# Fitting a minibinder to a ComN-like regulator

A helical surface that mixes leucine and valine with glutamine, lysine and histidine poses an awkward problem: a binder has to cover the hydrophobic patches without stranding the polar groups beside them. Here that surface belonged to the ComN-like post-transcriptional regulator from Erysipelotrichaceae, and the binder was a three-helix design of 63 residues. All structures and binding outcomes were computed, and none was measured.

Target sequence: MESLDLKNKQIQLTLMLKLQQLQREQLPGLNYKNLEDVMQKLVWKRNQPKTLHEAVNDILSLSADQIVRFLSKQAIIEGYHQELSEFSDLIGGRNV

Starting binder: MKELVLESFTVDELEEVLNAYQAAIEEIESKGKSSSEKGKKIIDNLKEFIRVVTRKIKRMLNQ

A script chose the substitutions, and each candidate was built on the current lead, initially the starting binder. Residues belong to the binder unless identified as the target's.

## Val17 to Leu, Ala23 to Val, Lys38 to Val

With these substitutions, the predicted hold on the target was neither tighter nor looser. On helix 2, Leu17 reached beyond target Gln10 to target Leu13 and Leu52, and Val23 stayed against target His53. On helix 3, Val38 gave up target Ser61. Gains and losses may have cancelled, and the lead stayed.

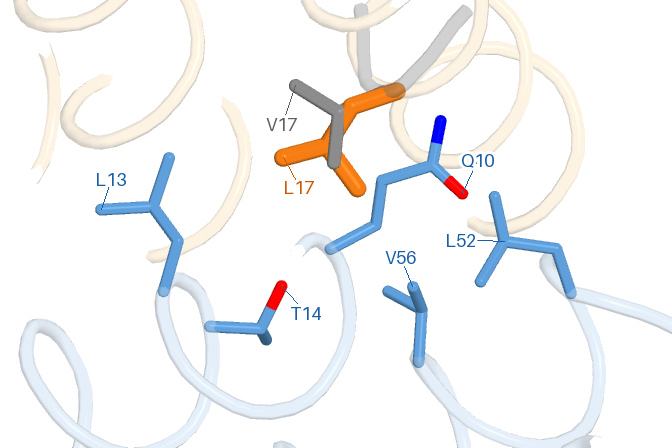
Val17 to Leu near target Gln10, Leu13 and Leu52, with the old side chain gray, the new one orange and target residues blue. Throughout, dashed lines are the polar contacts of just the one model drawn; the text goes by what most predictions agree on, which may be fewer bonds.

## Met1 to Ile, Ala23 to Gly

This variant was much like the current lead in predicted binding and was not kept. Position 1 had no steady contact either way. Gly23 only grazed target His53, where alanine had packed, suggesting that the methyl group contributed little.

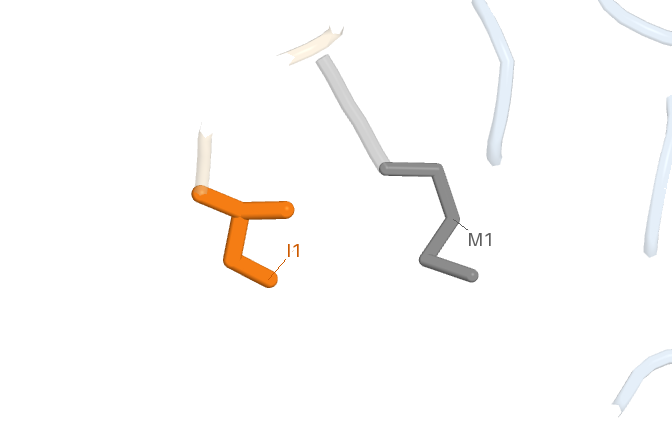
Met1 to Ile, with the old binder laid onto the new pose and no target residue close enough to draw.

## Met1 to Phe, Ala20 to Leu

Versus the current lead, this candidate was predicted to be the weaker binder. Phe1 found target Leu19 and Gln20, and Leu20 added target Gln10 and Val56 to alanine's partners, target Leu52 and His53. However, Glu13 and Glu16 lost hydrogen bonds to target Gln10, as did Glu27 to target Asn57. The added bulk may have displaced helix 2.

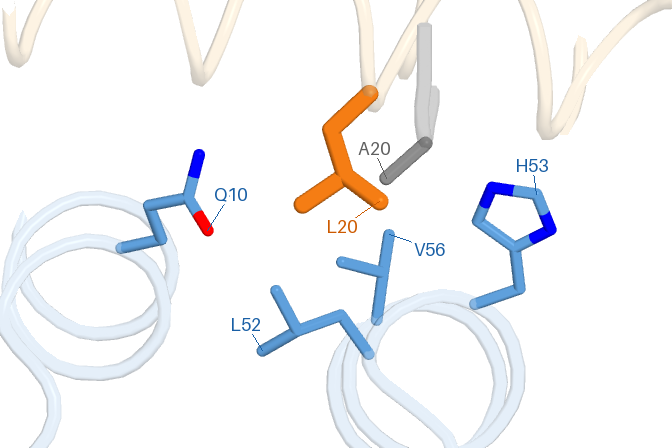
Ala20 to Leu among target Gln10, Leu52, His53 and Val56.

## Met1 to Phe, Glu16 to Ser, Phe49 to Trp

The binder bearing these substitutions fell far short of the current lead in the predictions. Phe1 only brushed target Gln20, and Ser16 lost the hydrogen bond to target Gln10. Trp49, on helix 3, kept target Leu17, Lys18 and Leu60 and added target Thr14, but the salt bridge from Lys41 to target Glu25 disappeared. Extra packing apparently could not repay the polar losses.

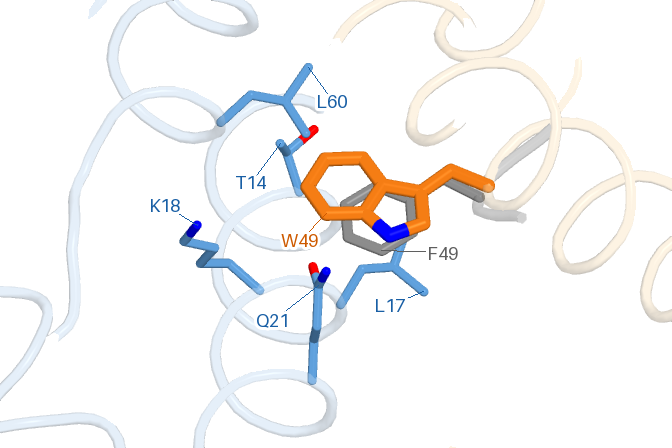
Phe49 to Trp beside target Thr14, Leu17, Lys18 and Leu60.

## Met1 to Gln, Leu46 to Tyr

Modelling placed this pair below the current lead. Gln1 made no steady contact. Tyr46 kept target Leu60 and reached target Val56, but Ile42, a turn away on helix 3, came off target Leu60, and Glu27 lost its bond to target Asn57. The ring may have crowded a spot that suited leucine.

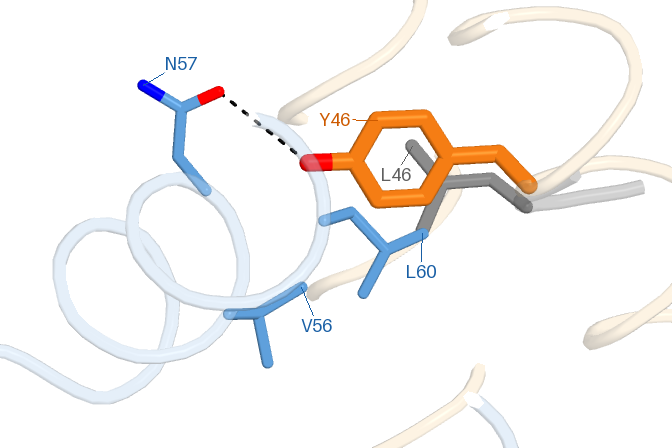
Leu46 to Tyr near target Val56, Asn57 and Leu60.

## Tyr21 to His, Lys38 to Asn

These substitutions severely undermined the predicted interaction. Tyr21 had hydrogen-bonded to target Thr14 and packed against target Val56, while Lys38 had rested on target Ser61. No reliable pose emerged, so histidine's shorter reach is only a possible explanation.

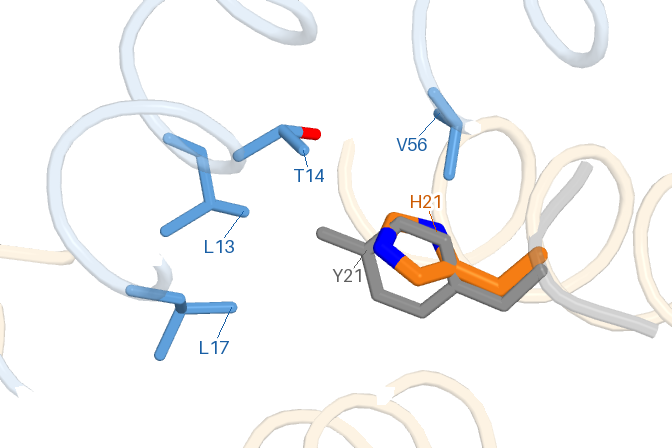
Tyr21 to His near target Leu13, Thr14, Leu17 and Val56.

## Glu15 to Tyr, Gly32 to Pro, Phe49 to Tyr

This change left the modelled grip about the same, and it was not carried forward. Positions 15 and 32 stayed out of contact. Tyr49 kept its packing against target Leu17 and Leu60 and added hydrogen bonds to target Gln21 and the backbone of target Lys18. The contacts did not explain why this brought no net gain.

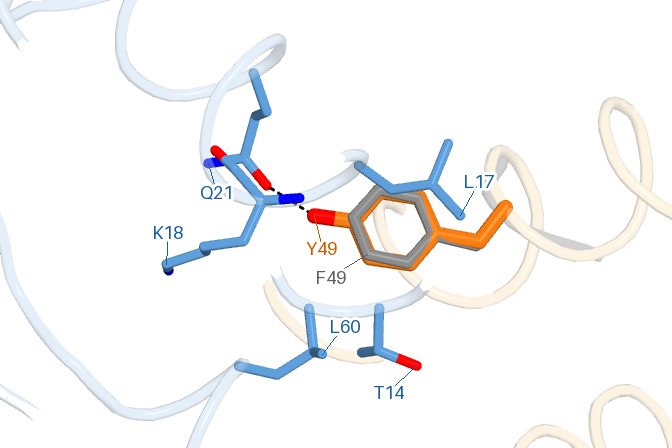
Phe49 to Tyr beside target Leu17, Lys18, Gln21 and Leu60.

## Leu6 to Ile, Ala23 to Val

This variant was expected to bind about as well as the current lead, which stayed. Ile6, on helix 1, let go of target Leu13, but Val17 picked it up, perhaps compensating. Val23 again preserved the contact with target His53.

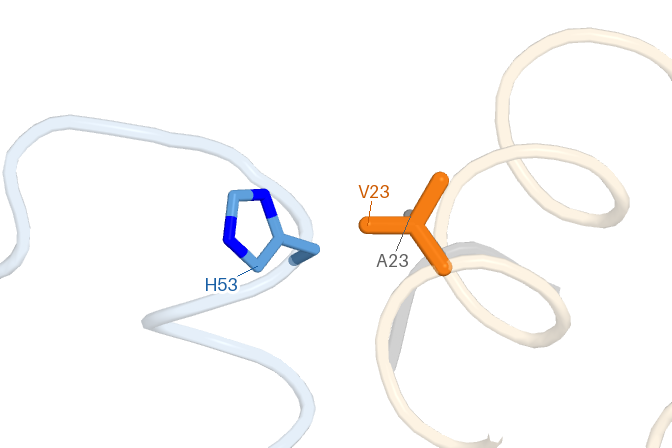
Ala23 to Val beside target His53.

## Glu16 to Tyr, Ile42 to Tyr

Against the current lead, this was the weaker binder in the calculations. Tyr16 traded a hydrogen bond to target Gln10 for packing against target Gln10 and Leu52. Tyr42 kept isoleucine's partners, target Leu60 and Ser61, while Lys38 lost the latter. Either ring could have fitted poorly.

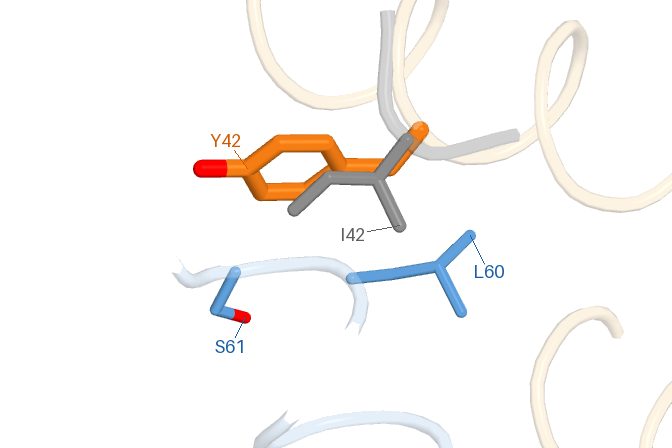
Ile42 to Tyr beside target Leu60 and Ser61.

## Ser8 to Tyr, Phe9 to Glu, Ile42 to Thr

This candidate greatly underperformed the current lead in predicted binding. Tyr8 touched target Lys9 but lacked serine's backbone hydrogen bond to it. In the loop, Phe9 had covered target Lys9, Gln10 and Leu13, whereas Glu9 kept only the last. Thr42 left target Ser61 and scarcely reached target Leu60. Thinning the hydrophobic cover in both regions was probably costly.

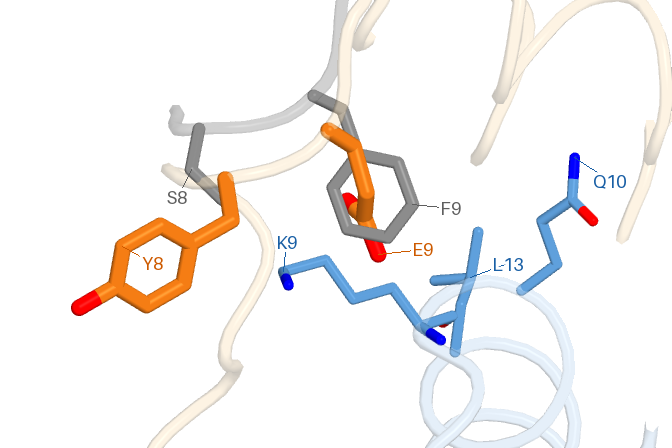
Phe9 to Glu and Ser8 to Tyr near target Lys9, Gln10 and Leu13.

## Leu4 to Tyr, Leu14 to Tyr

The computation put this pair level with the current lead, so neither was kept. Position 4 remained without a steady partner. Tyr14 settled against target Leu13, which leucine had only skimmed, with no evident benefit.

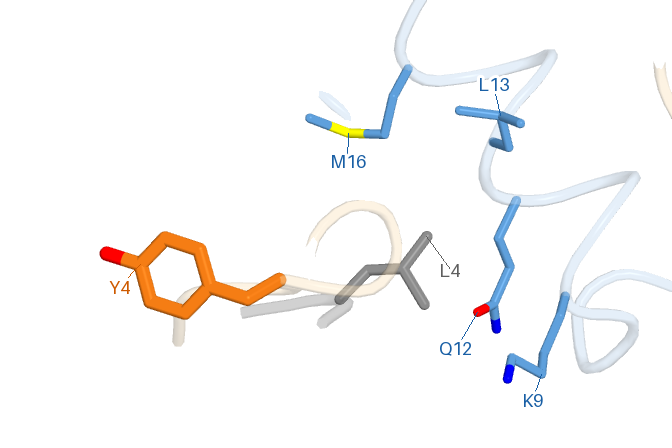
Leu4 to Tyr with target Lys9, Gln12, Leu13 and Met16.

## Glu13 to Phe, Ala24 to Phe, Leu46 to Lys

Together these greatly weakened the modelled interaction, leaving no trustworthy pose. Phe13 could not form glutamate's salt bridge with target Lys9. Phe24 put bulk where alanine had grazed target His53, Val56 and Asn57, and Lys46 put charge where leucine had met target Leu60. Any of them might have been responsible.

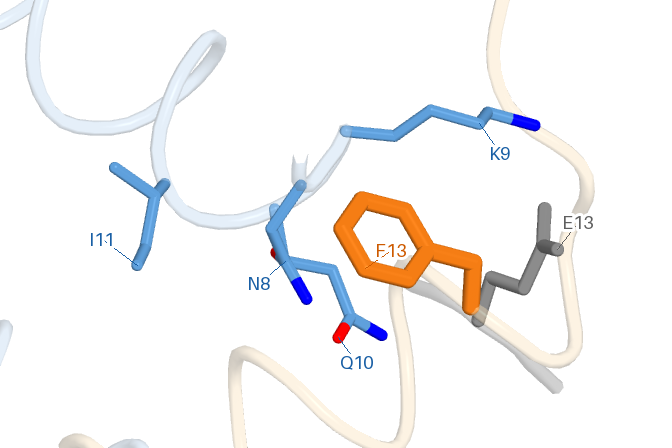
Glu13 to Phe, laid onto the earlier design's pose, near target Lys9 and Gln10.

## Leu4 to His, Val17 to His

The predicted effect was a far looser hold, again without a dependable pose. Leu4 had made no steady contact, while Val17 had packed against target Gln10. Since leucine had been tolerated at 17, a polar ring there is a plausible cause, though His4 cannot be excluded.

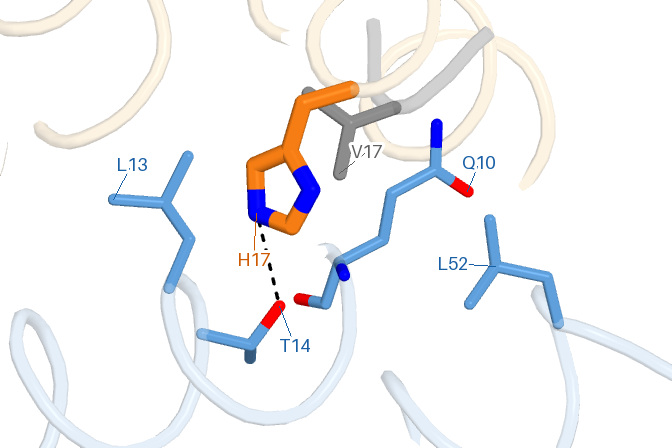
Val17 to His near target Gln10, Leu13, Thr14 and Leu52.

## Glu15 to Arg, Ala23 to Leu, Phe49 to Tyr

This variant was predicted to bind more strongly and became the current lead, with all three substitutions. Tyr49 again paired packing on target Leu17 and Leu60 with hydrogen bonds to target Gln21 and the backbone of target Lys18. Leu23 offered target His53 a larger side chain, Arg15 made no steady contact, and Glu13 gained packing against target Lys9.

A ring tipped with a hydroxyl suits such a mixed patch. Still, Tyr49 had made the same bonds earlier without a net gain, so the accompanying substitutions probably mattered in one candidate or both.

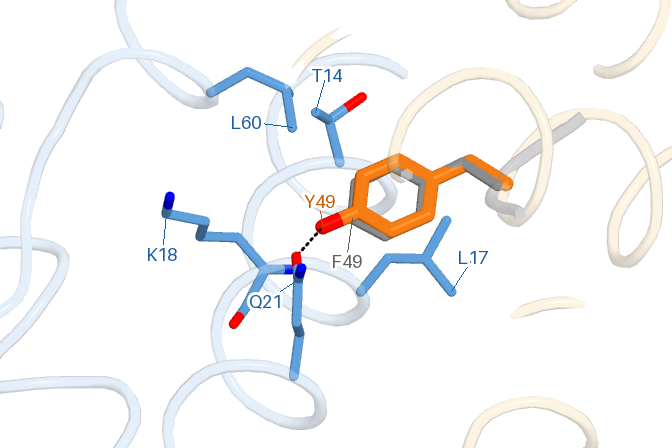
Phe49 to Tyr among target Thr14, Leu17, Lys18, Gln21 and Leu60.

## Phe9 to Trp, Ala24 to Arg

Versus the new lead, this candidate was expected to be much weaker. Trp9 kept phenylalanine's contacts with target Lys9 and Leu13. Arg24 exchanged target Val56 for target His53 and Asn57, hydrogen-bonding to the latter. Meanwhile Glu27 lost its bond to that asparagine and Ala20 came off target His53, so arginine may have displaced its neighbours.

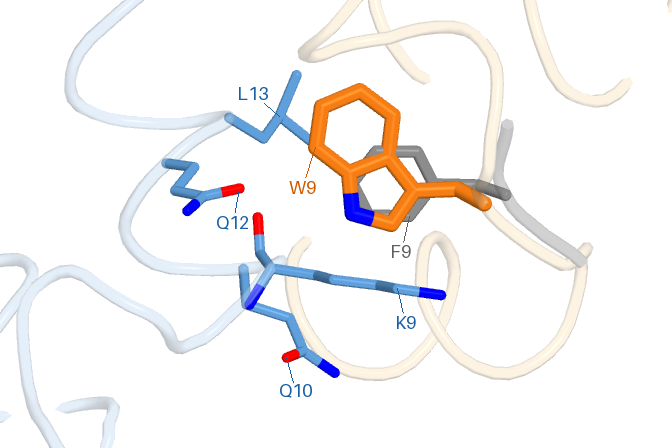
Phe9 to Trp near target Lys9, Gln10, Gln12 and Leu13.

## Met1 to His, Glu16 to Asn, Lys38 to Asn

This binder performed like the current lead in the model and was not adopted. His1 lost a faint touch on target Met16, Asn16 lost the hydrogen bond to target Gln10, and Asn38 lost both packing and a hydrogen bond at target Ser61. Those contacts therefore seemed dispensable.

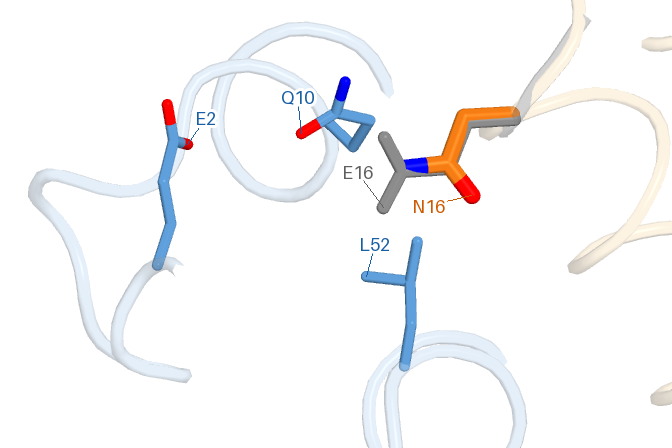
Glu16 to Asn near target Glu2, Gln10 and Leu52.

## Met1 to Ser, Lys2 to Val

The prediction placed this pair above the current lead, and both were carried forward. Ser1, like methionine, only brushed target Met16. Lys2 had hardly reached target Gln20, whereas Val2 packed against target Met16 and Leu17. Phe9 also gained target Gln10 and Val17 gained target Leu13, although Glu13 lost its packing on target Lys9. Valine's hydrophobic contact is the likelier explanation, but it was never tried alone.

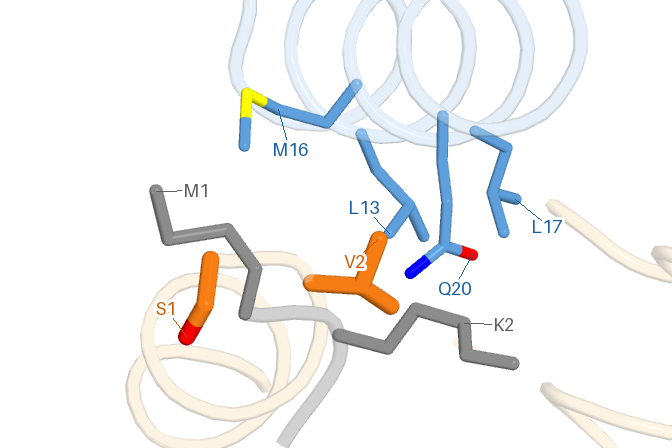
Lys2 to Val and Met1 to Ser near target Leu13, Met16, Leu17 and Gln20.

## Leu14 to Ile, Glu48 to Gln, Tyr49 to His

These substitutions undermined the computed interaction and were dropped. Ile14 lost a marginal contact with target Leu13, and position 48 remained out of contact. His49 still lay against target Leu17 and Leu60 but made neither of tyrosine's hydrogen bonds, plausibly because it was too short.

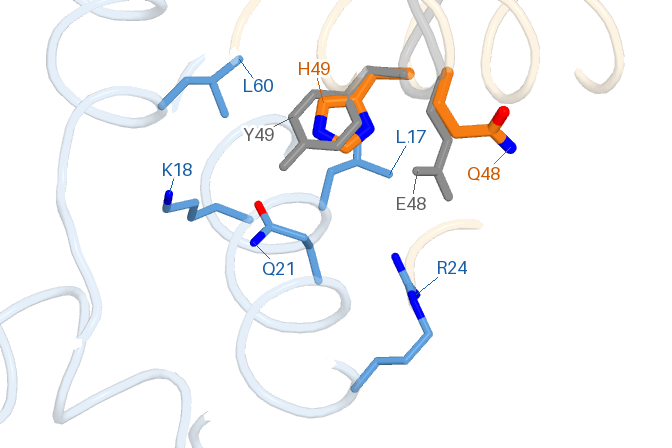
Tyr49 to His and Glu48 to Gln near target Leu17, Lys18, Gln21 and Leu60.

## What this target wants from a binder

The best design carried Met1 to Ser, Lys2 to Val, Glu15 to Arg, Ala23 to Leu and Phe49 to Tyr, and its predicted binding was far better than the starting binder's.

Final binder: SVELVLESFTVDELREVLNAYQLAIEEIESKGKSSSEKGKKIIDNLKEYIRVVTRKIKRMLNQ

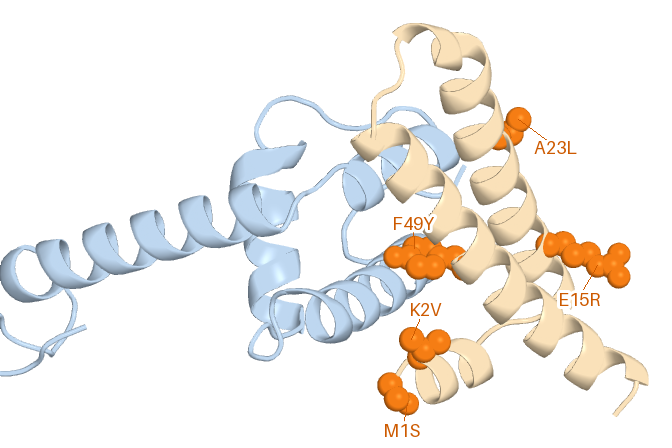
The final complex, with the target pale blue, the binder pale orange and side chains that differ from the start as orange spheres.

The predictions favored moderately sized hydrophobic side chains over the target's nonpolar patches: Val2 on target Met16 and Leu17, Phe9 and Val17 on target Leu13, and Ile42 and Leu46 on target Leu60. Leu23 covered target His53, though that position also tolerated smaller residues. Where hydrophobic and polar surfaces met, the favored design used tyrosines at 21 and 49, each packing and hydrogen-bonding at once.

It also kept salt bridges from Glu13 to target Lys9 and from Lys41 to target Glu25, plus hydrogen bonds from Glu27 to target His53 and Asn57 and from Asn45 to target Gln21. Positions 16 and 38 looked more forgiving.

Because substitutions always came in groups, the warnings are inferences. The predictions favored keeping 20 and 24 small, avoiding larger rings at 9, 42, 46 and 49, and avoiding polar or charged replacements at 9, 17, 42 and 46 or histidine in place of either tyrosine. Added packing tended not to pay when it disturbed the existing polar contacts.